Fitting an antibody to a charged face of a winged helix-turn-helix domain

A surface that mixes acidic, basic and hydroxyl groups with exposed nonpolar side chains is difficult to bind, because each polar group taken out of water needs a new partner. Such a surface, on a winged helix-turn-helix domain-containing protein from Bacteroidales, was the target for an antibody Fv. All structures and changes in binding described here were computed, and none was measured.

Target sequence: MDKTTIGVNAGIVWRTIDSSGRAWKYEELKKETKLSDRDLNAAIGWLARENKIEFDSEMPDGEEVMHVEMNVYF

Starting design: VH: EVQLVQSGAEVKKPGASVKVSCKASGYDFAYYKMHWVRQAPGQGLEWIGYILPVVGKTTYRRKFQGRVTMTADTSTSTVYMELSSLRSEDTAVYYCARVGALTGGKGELKYWGQGTLVTVSS VL: DVQVTQSPSSLSASVGDRVTITCRSSQSLLYPTGKNVLSWYLHKPGKAPQLLIYEASTRASGVPDRFSGSGSGTDFTLTISSLQPEDFATYYCQQGLKNPWTFGQGTKVEIK

The predicted pose of the binder on its target:
């Protein structure tokens, strides 16, 4: 695993979430991206560091969901 | 099959509020953003904003900020849009809508409610 | 805000005519995937808008192949190759790349 691979996977994950119009549970995102746990978590960490992903919990027995904000400019 | 069914027409006086409902079926309601779009008579389509029901997060177009409130009830798969301090220019058909969620399908509104006419008249 | 502007505002045509409608965006609509985030809708009185084209050129499911979209960046075109009586409607382009999402002012197509 290297920085280039993590960056490419972060792009895949971000576009998957952004283009879907929905919030994702971890296992759903893993299935959709077809990334290993190691690759997916490294990518999520990259996005979190860049403030390009949000983490929230559904209530009351909420599993974590991941989503992206519409007001990010590129 | 995705269906979005909206509440019936409303007639309101200036200064009042209106609350339009949109009941969804055929998909995992809580996890998809629900958008609202309106069309005033003789005008084009205007995007209002969206709500993400699972966490209640909203984004509103600036011109509606402070007058619009969107809420969701996941137990009934229903989104509500409330518009306050109504003016005559708020007379419009209000639609709820959802994106198609296809690869590269960002921003395309595939599924639409039937529309709710809100008339604001003195 | 990203402005999208349609031309013409209205037109009249006969059944069988080729119709073109243009949409110009004030900013590029290119997404990192290389796709343009521009959609076209058909809207008839008393009905909800119907998605025709997304990603500038991809036909939505169930849309007849007489409808096609083209263009990239800021300039886009919707073409109806052979106008049918049911194509009387108002057509809208819409950008979905930037907040707020914005629609063109609409093009009313009237059948003679």
């Amino acid at each position: 695993m290297d920085k280039t691979t993590i960056g490419v996977n972060a792009g895949i994950v971000w576009r998957t979430i952004d283009s879907s119009g929905r919030a994702w549970k971890y296992e759903e995102l893993k299935k959709e991206t077809k990334l290993s746990d190691r690759d997916l978590n490294a990518a999520i960490g990259w996005l979190a560091r860049e403030n390009k992903i949000e983490f929230d919990s559904e209530m009351p027995d909420g599993e974590e969901v991941m989503h992206v904000e519409m007001n990010v400019y590129f | 099959e995705v269906q979005l069914v909206q509440s019936g027409a409303e007639v309101k006086k200036p200064g009042a509020s209106v609350k339009v409902s949109c009941k969804a079926s055929g998909y995992d309601f809580a996890y998809y953003k629900m958008h609202w779009v309106r069309q005033a008579p003789g005008q084009g389509l205007e995007w209002i904003g969206y709500i993400l029901p699972v966490v209640g997060k909203t984004t509103y177009r600036r011109k509606f900020q402070g007058r619009v409130t969107m809420t969701a009830d996941t137990s009934t798969s229903t989104v509500y849009m409330e518009l306050s301090s109504l003016r005559s220019e708020d007379t419009a058909v209000y639609y709820c809508a959802r994106v198609g969620a296809l690869t590269g399908g960002k921003g395309e509104l595939k599924y639409w409610g039937q529309g709710t006419l809100v008339t604001v008249s003195s | 805000d990203v402005q999208v502007t349609q031309s013409p505002s209205s037109l009249s045509a006969s059944v069988g005519d080729r119709v073109t409608i243009t949409c110009r965006s004030s900013q590029s609509l290119l997404y990192p995937t290389g796709k343009n985030v521009l959609s076209w809708y058909l809207h008839k009185p008393g009905k909800a808008p119907q998605l025709l084209i997304y990603e500038a050129s991809t036909r939505a499911s169930g849309v007849p192949d007489r409808f096609s979209g083209s263009g990239s960046g800021t300039d886009f075109t919707l073409t109806i190759s052979s106008l049918q009586p049911e194509d009387f409607a108002t057509y809208y382009c819409q950008q979905g790349l930037k907040n707020p999402w914005t629609f063109g002012q609409g093009t009313k197509v009237e059948i003679k």

The prefixes H: and L: mark the antibody's heavy and light chains, each numbered sequentially, and unprefixed numbered residues belong to the target. Each variant was built from the running best and compared with it, and only substitutions that produced a new running best were kept.

The first substitution, H:valine 99 to threonine, altered a CDR-H3 residue that grazed Ser20 and Gly21. The variant ranked about the same. Threonine remained just as peripheral, suggesting that its hydroxyl found nothing useful to do.

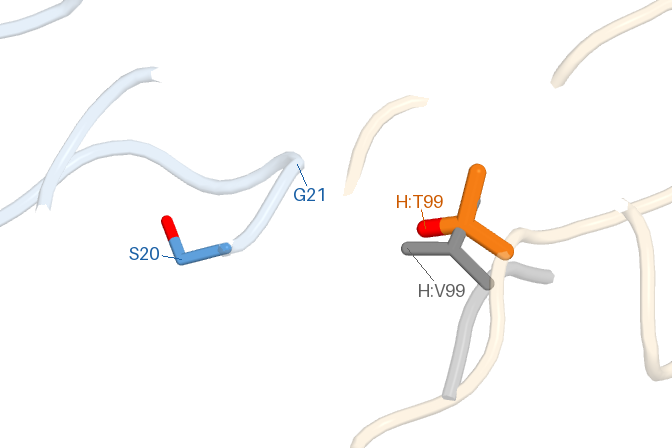
H:valine 99 to threonine is shown near Ser20 and Gly21, with the old side chain gray, the new one orange and target residues blue. In every panel, a dashed line is a polar contact in that particular model; only those that persist from model to model count as bonds in the text.

In CDR-L3, L:asparagine 99 to arginine replaced a residue resting against Met70. Predicted binding was far weaker. The complex could not be modelled reliably, so it is only a conjecture that the long, charged side chain did not fit.

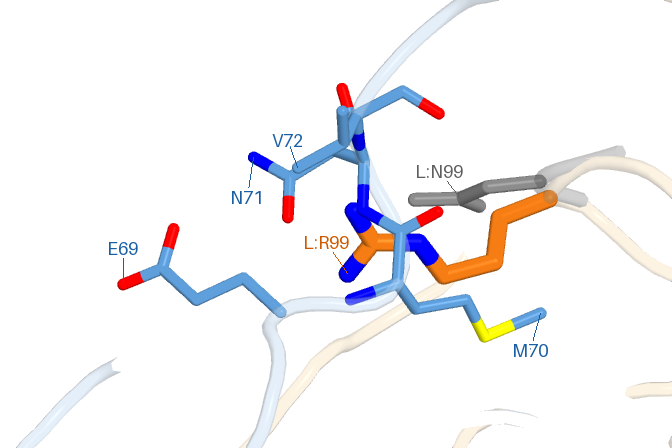
L:asparagine 99 to arginine is overlaid on the earlier pose, near Met70 and Asn71.

H:leucine 52 to isoleucine was paired with L:tyrosine 31 to isoleucine. The CDR-H2 leucine had touched Ala23 and His67, while the CDR-L1 tyrosine lay against Trp14 and hydrogen-bonded to Asp18. The pair ranked worse. H:Ile52 kept only His67, and L:Ile31 met Tyr73 in place of the former partners. Losing the aromatic contact and hydrogen bond plausibly mattered, although either substitution could have been responsible.

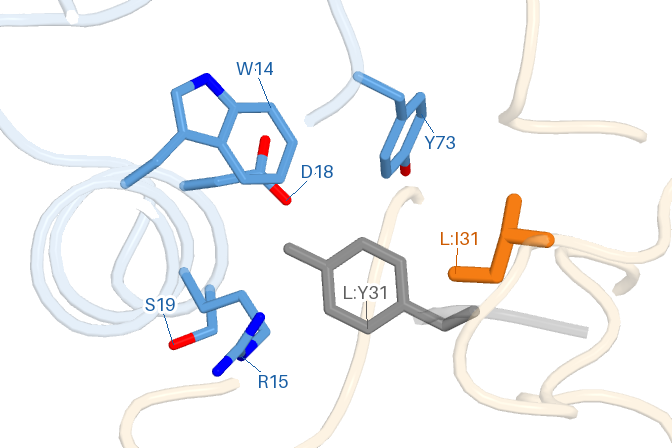
L:tyrosine 31 to isoleucine is shown with Trp14, Asp18 and Tyr73.

H:tyrosine 50 to isoleucine and L:tyrosine 31 to arginine replaced one ring on Met70 and another beside Trp14 and Asp18. This variant ranked far worse. It yielded no dependable structure from which to assign a cause.

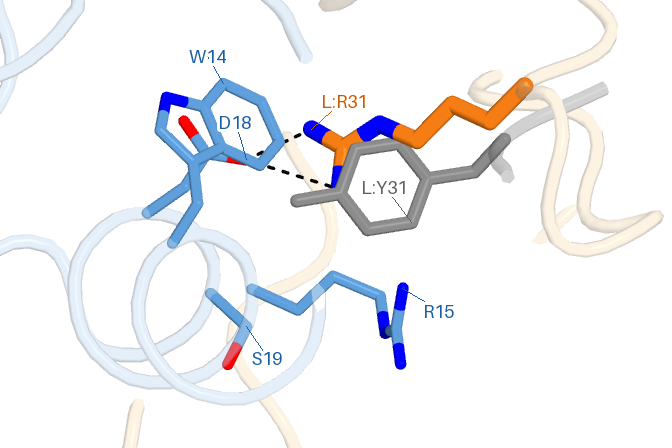
L:tyrosine 31 to arginine is shown with Trp14, Arg15 and Asp18.

L:lysine 98 to valine changed a CDR-L3 residue that only brushed Met70 and Phe74. Predicted binding was essentially unchanged. Valine settled against Val72, and H:Tyr31 gained a hydrogen bond to Lys25, apparently with little net benefit.

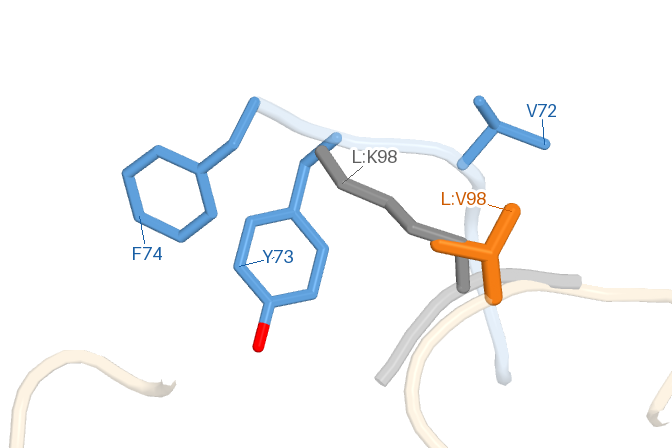
L:lysine 98 to valine is shown with Val72, Tyr73 and Phe74.

H:lysine 57 to tyrosine and H:lysine 106 to arginine altered two salt-bridging residues, the first paired with Glu69 and the second with Asp18 while touching Ser19. The variant was predicted to bind more weakly. H:Tyr57 contacted His67 and hydrogen-bonded to Glu69, while H:Arg106 kept its bridge but left Ser19. The lost charge pair or the bulkier arginine may have outweighed new contacts between L:Leu97 and Tyr73.

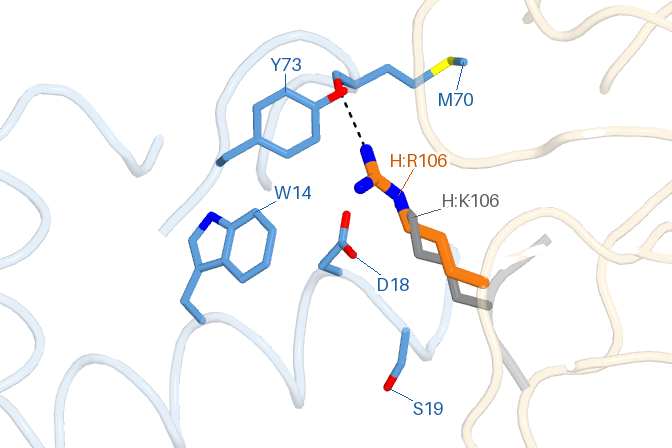
H:lysine 106 to arginine is shown with Asp18, Ser19 and Tyr73.

L:asparagine 99 to threonine revisited the CDR-L3 position against Met70. It ranked better and became the running best. Threonine kept that contact and hydrogen-bonded to Asn71 through both backbone and side chain. Nearby, the L:Leu97 backbone bonded to Tyr73 and L:Lys98 leaned on that residue, although H:Trp47 left Met70. The short, branched side chain probably helped the loop lie along the target's terminal segment.

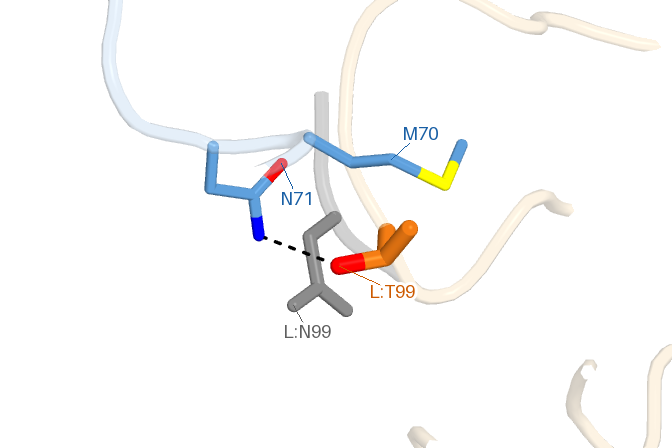
L:asparagine 99 to threonine is shown with Met70 and Asn71.

Next, H:tyrosine 50 to leucine changed a CDR-H2 contact with Met70, and L:asparagine 36 to tyrosine changed a CDR-L1 residue with no persistent target partner. Tighter binding was predicted, and both were carried forward. Leucine still met Met70, L:Tyr36 made no lasting contact, and H:Lys33 gained a hydrogen bond to the Val68 backbone. The smaller leucine may have made room for that lysine, but an indirect contribution from L:Tyr36 remained possible.

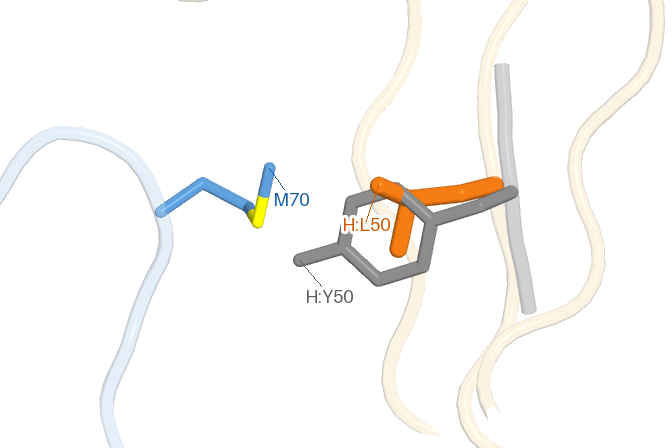
H:tyrosine 50 to leucine is shown beside Met70.

H:valine 54 to histidine, at a contact with Glu58, was combined with H:glycine 105 to tyrosine, at the edge of Ser19. The result ranked far worse. No reliable binding geometry emerged, leaving crowding by either larger side chain as an untested explanation.

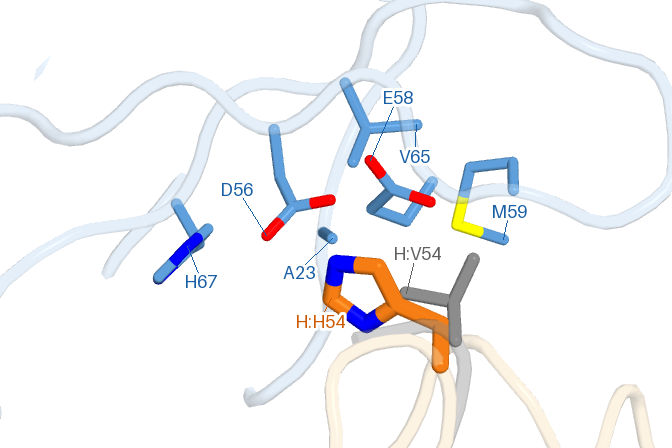
H:valine 54 to histidine is shown with Asp56, Glu58, Val65 and His67.

H:lysine 106 to phenylalanine came with L:lysine 98 to threonine. By then the former lysine bridged to Asp18, touched Ser19 and hydrogen-bonded to Tyr73, while the latter skimmed Asn71 and Tyr73. The variant was predicted to bind far more weakly. Phenylalanine retained only Ser19, threonine grazed Asn71, and the bonds from H:Lys33 to Val68 and L:Leu97 to Tyr73 disappeared. A nonpolar ring may have suited this polar patch poorly, though its effect was not isolated.

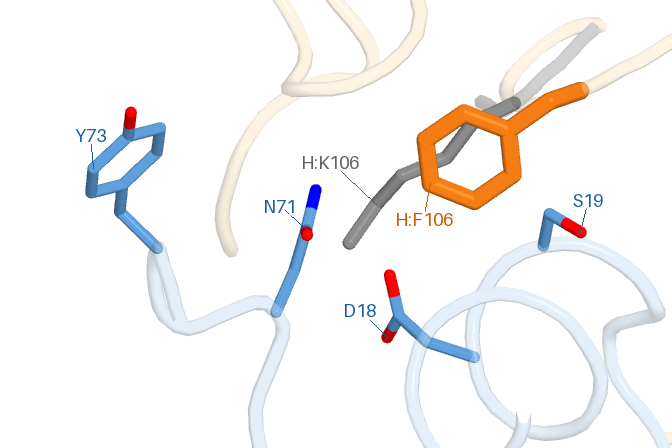
H:lysine 106 to phenylalanine is shown with Asp18, Ser19 and Tyr73.

H:lysine 106 to arginine changed the same Asp18 partner, alongside L:threonine 99 to asparagine at the contact with Met70 and Asn71. This combination ranked worse. Arginine held Asp18 but lost Ser19 and Tyr73. Asparagine bonded to Asn71 through its side chain only, and the L:Leu97 backbone released Tyr73. The reversal probably contributed, given threonine's earlier advantage on its own.

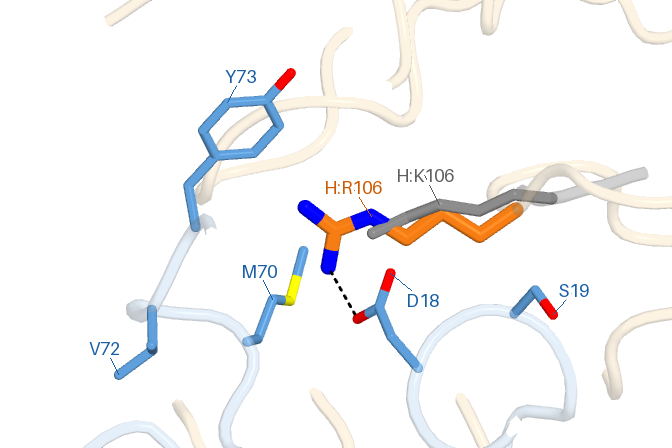
H:lysine 106 to arginine is shown with Asp18, Ser19, Met70 and Tyr73.

Within CDR-H3, H:alanine 101 to glycine and H:threonine 103 to proline replaced one residue that grazed Ser20 and another without a stable target contact. The variant ranked better and became the running best. Neither new residue gained contacts, but H:Leu102 between them now nestled against Ser20, Trp24 and Glu32. Glycine permits unusual backbone angles and proline restricts them, so either or both may have reshaped the loop to present the leucine.

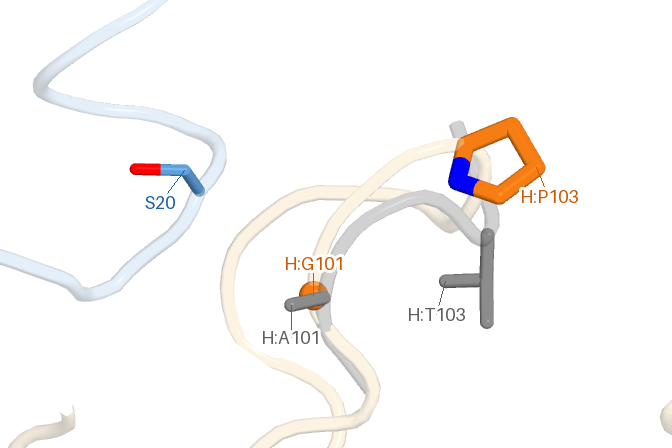
H:alanine 101 to glycine and H:threonine 103 to proline are shown with Ser20.

H:valine 55 to histidine and H:valine 99 to glutamine enlarged a residue on Asp56 and one bordering Ser20 and Gly21. Much weaker binding was predicted. Histidine added hydrogen bonds with Glu58 and His67, and glutamine pressed against Gly21. However, H:Leu52 lost Ala23, and H:Lys33 and L:Tyr31 lost bonds to the backbones of Val68 and Ser19. The added bulk seemingly made new contacts at the expense of existing ones.

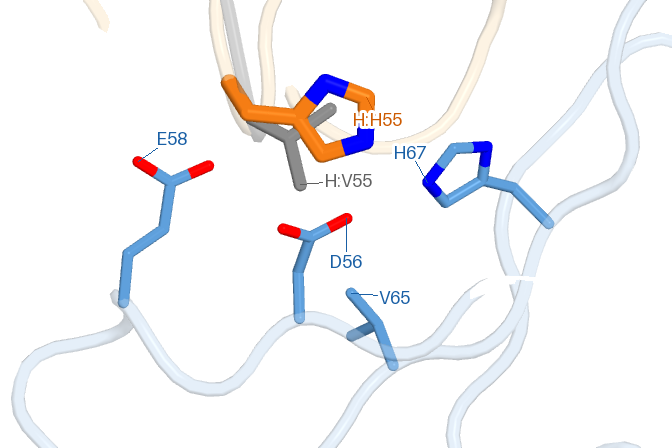
H:valine 55 to histidine is shown with Asp56, Glu58 and His67.

H:leucine 50 to tyrosine, at Met70, was tested with H:glycine 105 to aspartate, near Ser19. These substitutions ranked worse. Tyrosine held no steady contact, aspartate stayed marginal, and H:Lys33 lost Val68. H:Pro103 moved onto the target as H:Leu102 left Ser20 and Trp24. The lost bond was consistent with tyrosine hindering H:Lys33, although the rearranged CDR-H3 offered another explanation.

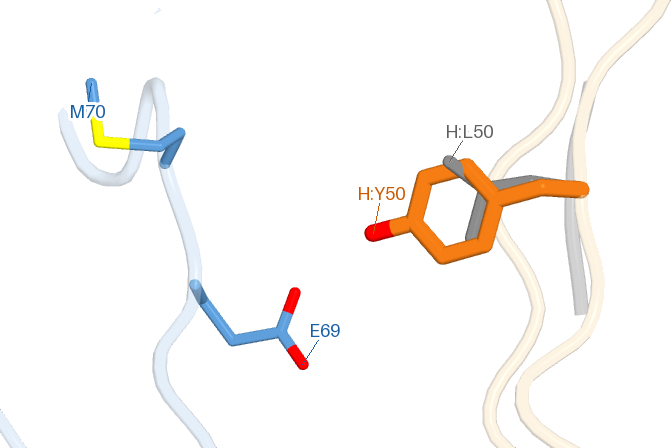
H:leucine 50 to tyrosine is shown with Glu69 and Met70.

H:tyrosine 32 to phenylalanine altered a CDR-H1 ring on Arg22, while L:threonine 99 to aspartate altered the partner of Met70 and Asn71. The ranking scarcely moved. Phenylalanine kept Arg22, and aspartate touched both former partners while bonding through its backbone to Tyr73, perhaps offsetting the lost hydrogen bonds to Asn71.

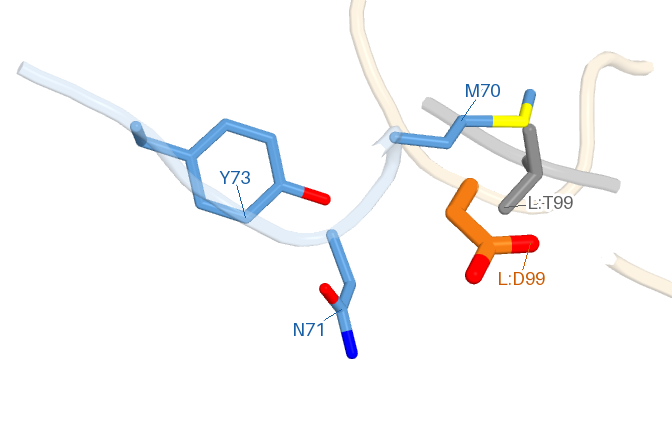
L:threonine 99 to aspartate is shown with Met70, Asn71 and Tyr73.

A single substitution, H:lysine 106 to asparagine, replaced the residue bridging to Asp18 and touching Ser19. Predicted binding stayed about level. Asparagine kept only Ser19, and the bonds from H:Lys33 to Val68 and L:Tyr31 to Ser19 also lapsed. These interactions therefore appeared dispensable here, so their loss alone was unlikely to explain the earlier declines.

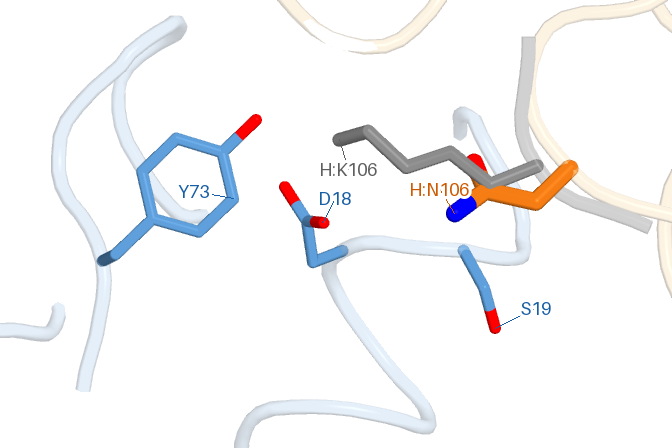
H:lysine 106 to asparagine is shown with Asp18, Ser19 and Tyr73.

H:tyrosine 32 to valine and H:leucine 50 to threonine shortened the side chains on Arg22 and Met70, respectively. The variant ranked about the same. Valine only brushed Gly21 and Arg22, and L:Leu97 lost its bond to Tyr73. Threonine retained Met70 and was joined there by H:Thr59, which may have compensated.

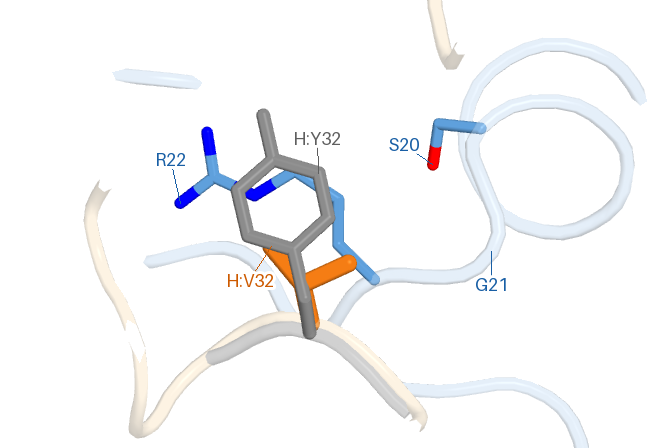
H:tyrosine 32 to valine is shown with Ser20, Gly21 and Arg22.

H:tyrosine 31 to phenylalanine accompanied H:tyrosine 32 to leucine. The first ring had lain among Ala23, Lys25, Glu58 and Val65, hydrogen-bonding to Glu58, and the second against Arg22. The pair ranked far worse. Leucine kept Arg22, but phenylalanine lost Glu58, and the antibody shifted, forming new salt bridges while H:Lys33 left Gly21 and Val68. Since H:Tyr32 had tolerated other replacements, the missing H:Tyr31 hydroxyl was the likelier cause, though it was never tested alone.

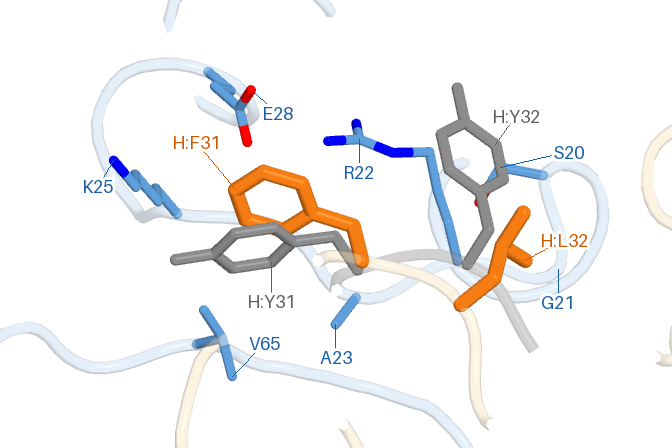
H:tyrosine 31 to phenylalanine and H:tyrosine 32 to leucine are shown with Arg22, Ala23, Lys25 and Val65.

The best design overall carried L:Thr99, H:Leu50, L:Tyr36, H:Gly101 and H:Pro103. It was predicted to bind far more tightly than the starting design, with a confidently modelled interface.

Final design: VH: EVQLVQSGAEVKKPGASVKVSCKASGYDFAYYKMHWVRQAPGQGLEWIGLILPVVGKTTYRRKFQGRVTMTADTSTSTVYMELSSLRSEDTAVYYCARVGGLPGGKGELKYWGQGTLVTVSS VL: DVQVTQSPSSLSASVGDRVTITCRSSQSLLYPTGKYVLSWYLHKPGKAPQLLIYEASTRASGVPDRFSGSGSGTDFTLTISSLQPEDFATYYCQQGLKTPWTFGQGTKVEIK

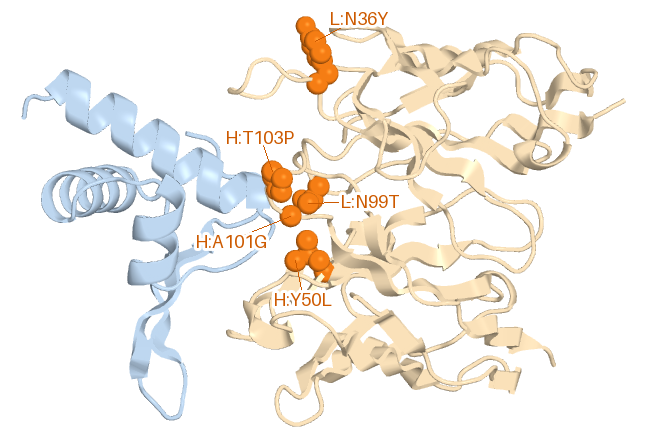
The final complex is shown with the target pale blue, the antibody pale orange and side chains differing from the start as orange spheres.

Taken together, the predictions favored tyrosines at H:31 and L:31, each combining ring packing with a hydrogen bond to a carboxylate, Glu58 or Asp18. They also favored keeping the CDR-H1 backbone bonds to Gly21 and Ala23, and a CDR-H3 shape that brought H:Leu102 onto Trp24. Around Met70, which L:Trp101 also covered, compact side chains fared best: leucine or threonine at H:50, and threonine or aspartate at L:99, with the CDR-L3 backbone bonding to Asn71 or Tyr73. H:106 accepted lysine or asparagine, suggesting that it needed no charge. The predictions disfavored arginine at L:99 and, in paired substitutions only, bulkier residues at H:54, H:55, H:57, H:99, H:105 and H:106. Added contacts were no guarantee of tighter predicted binding when they disturbed the fit elsewhere.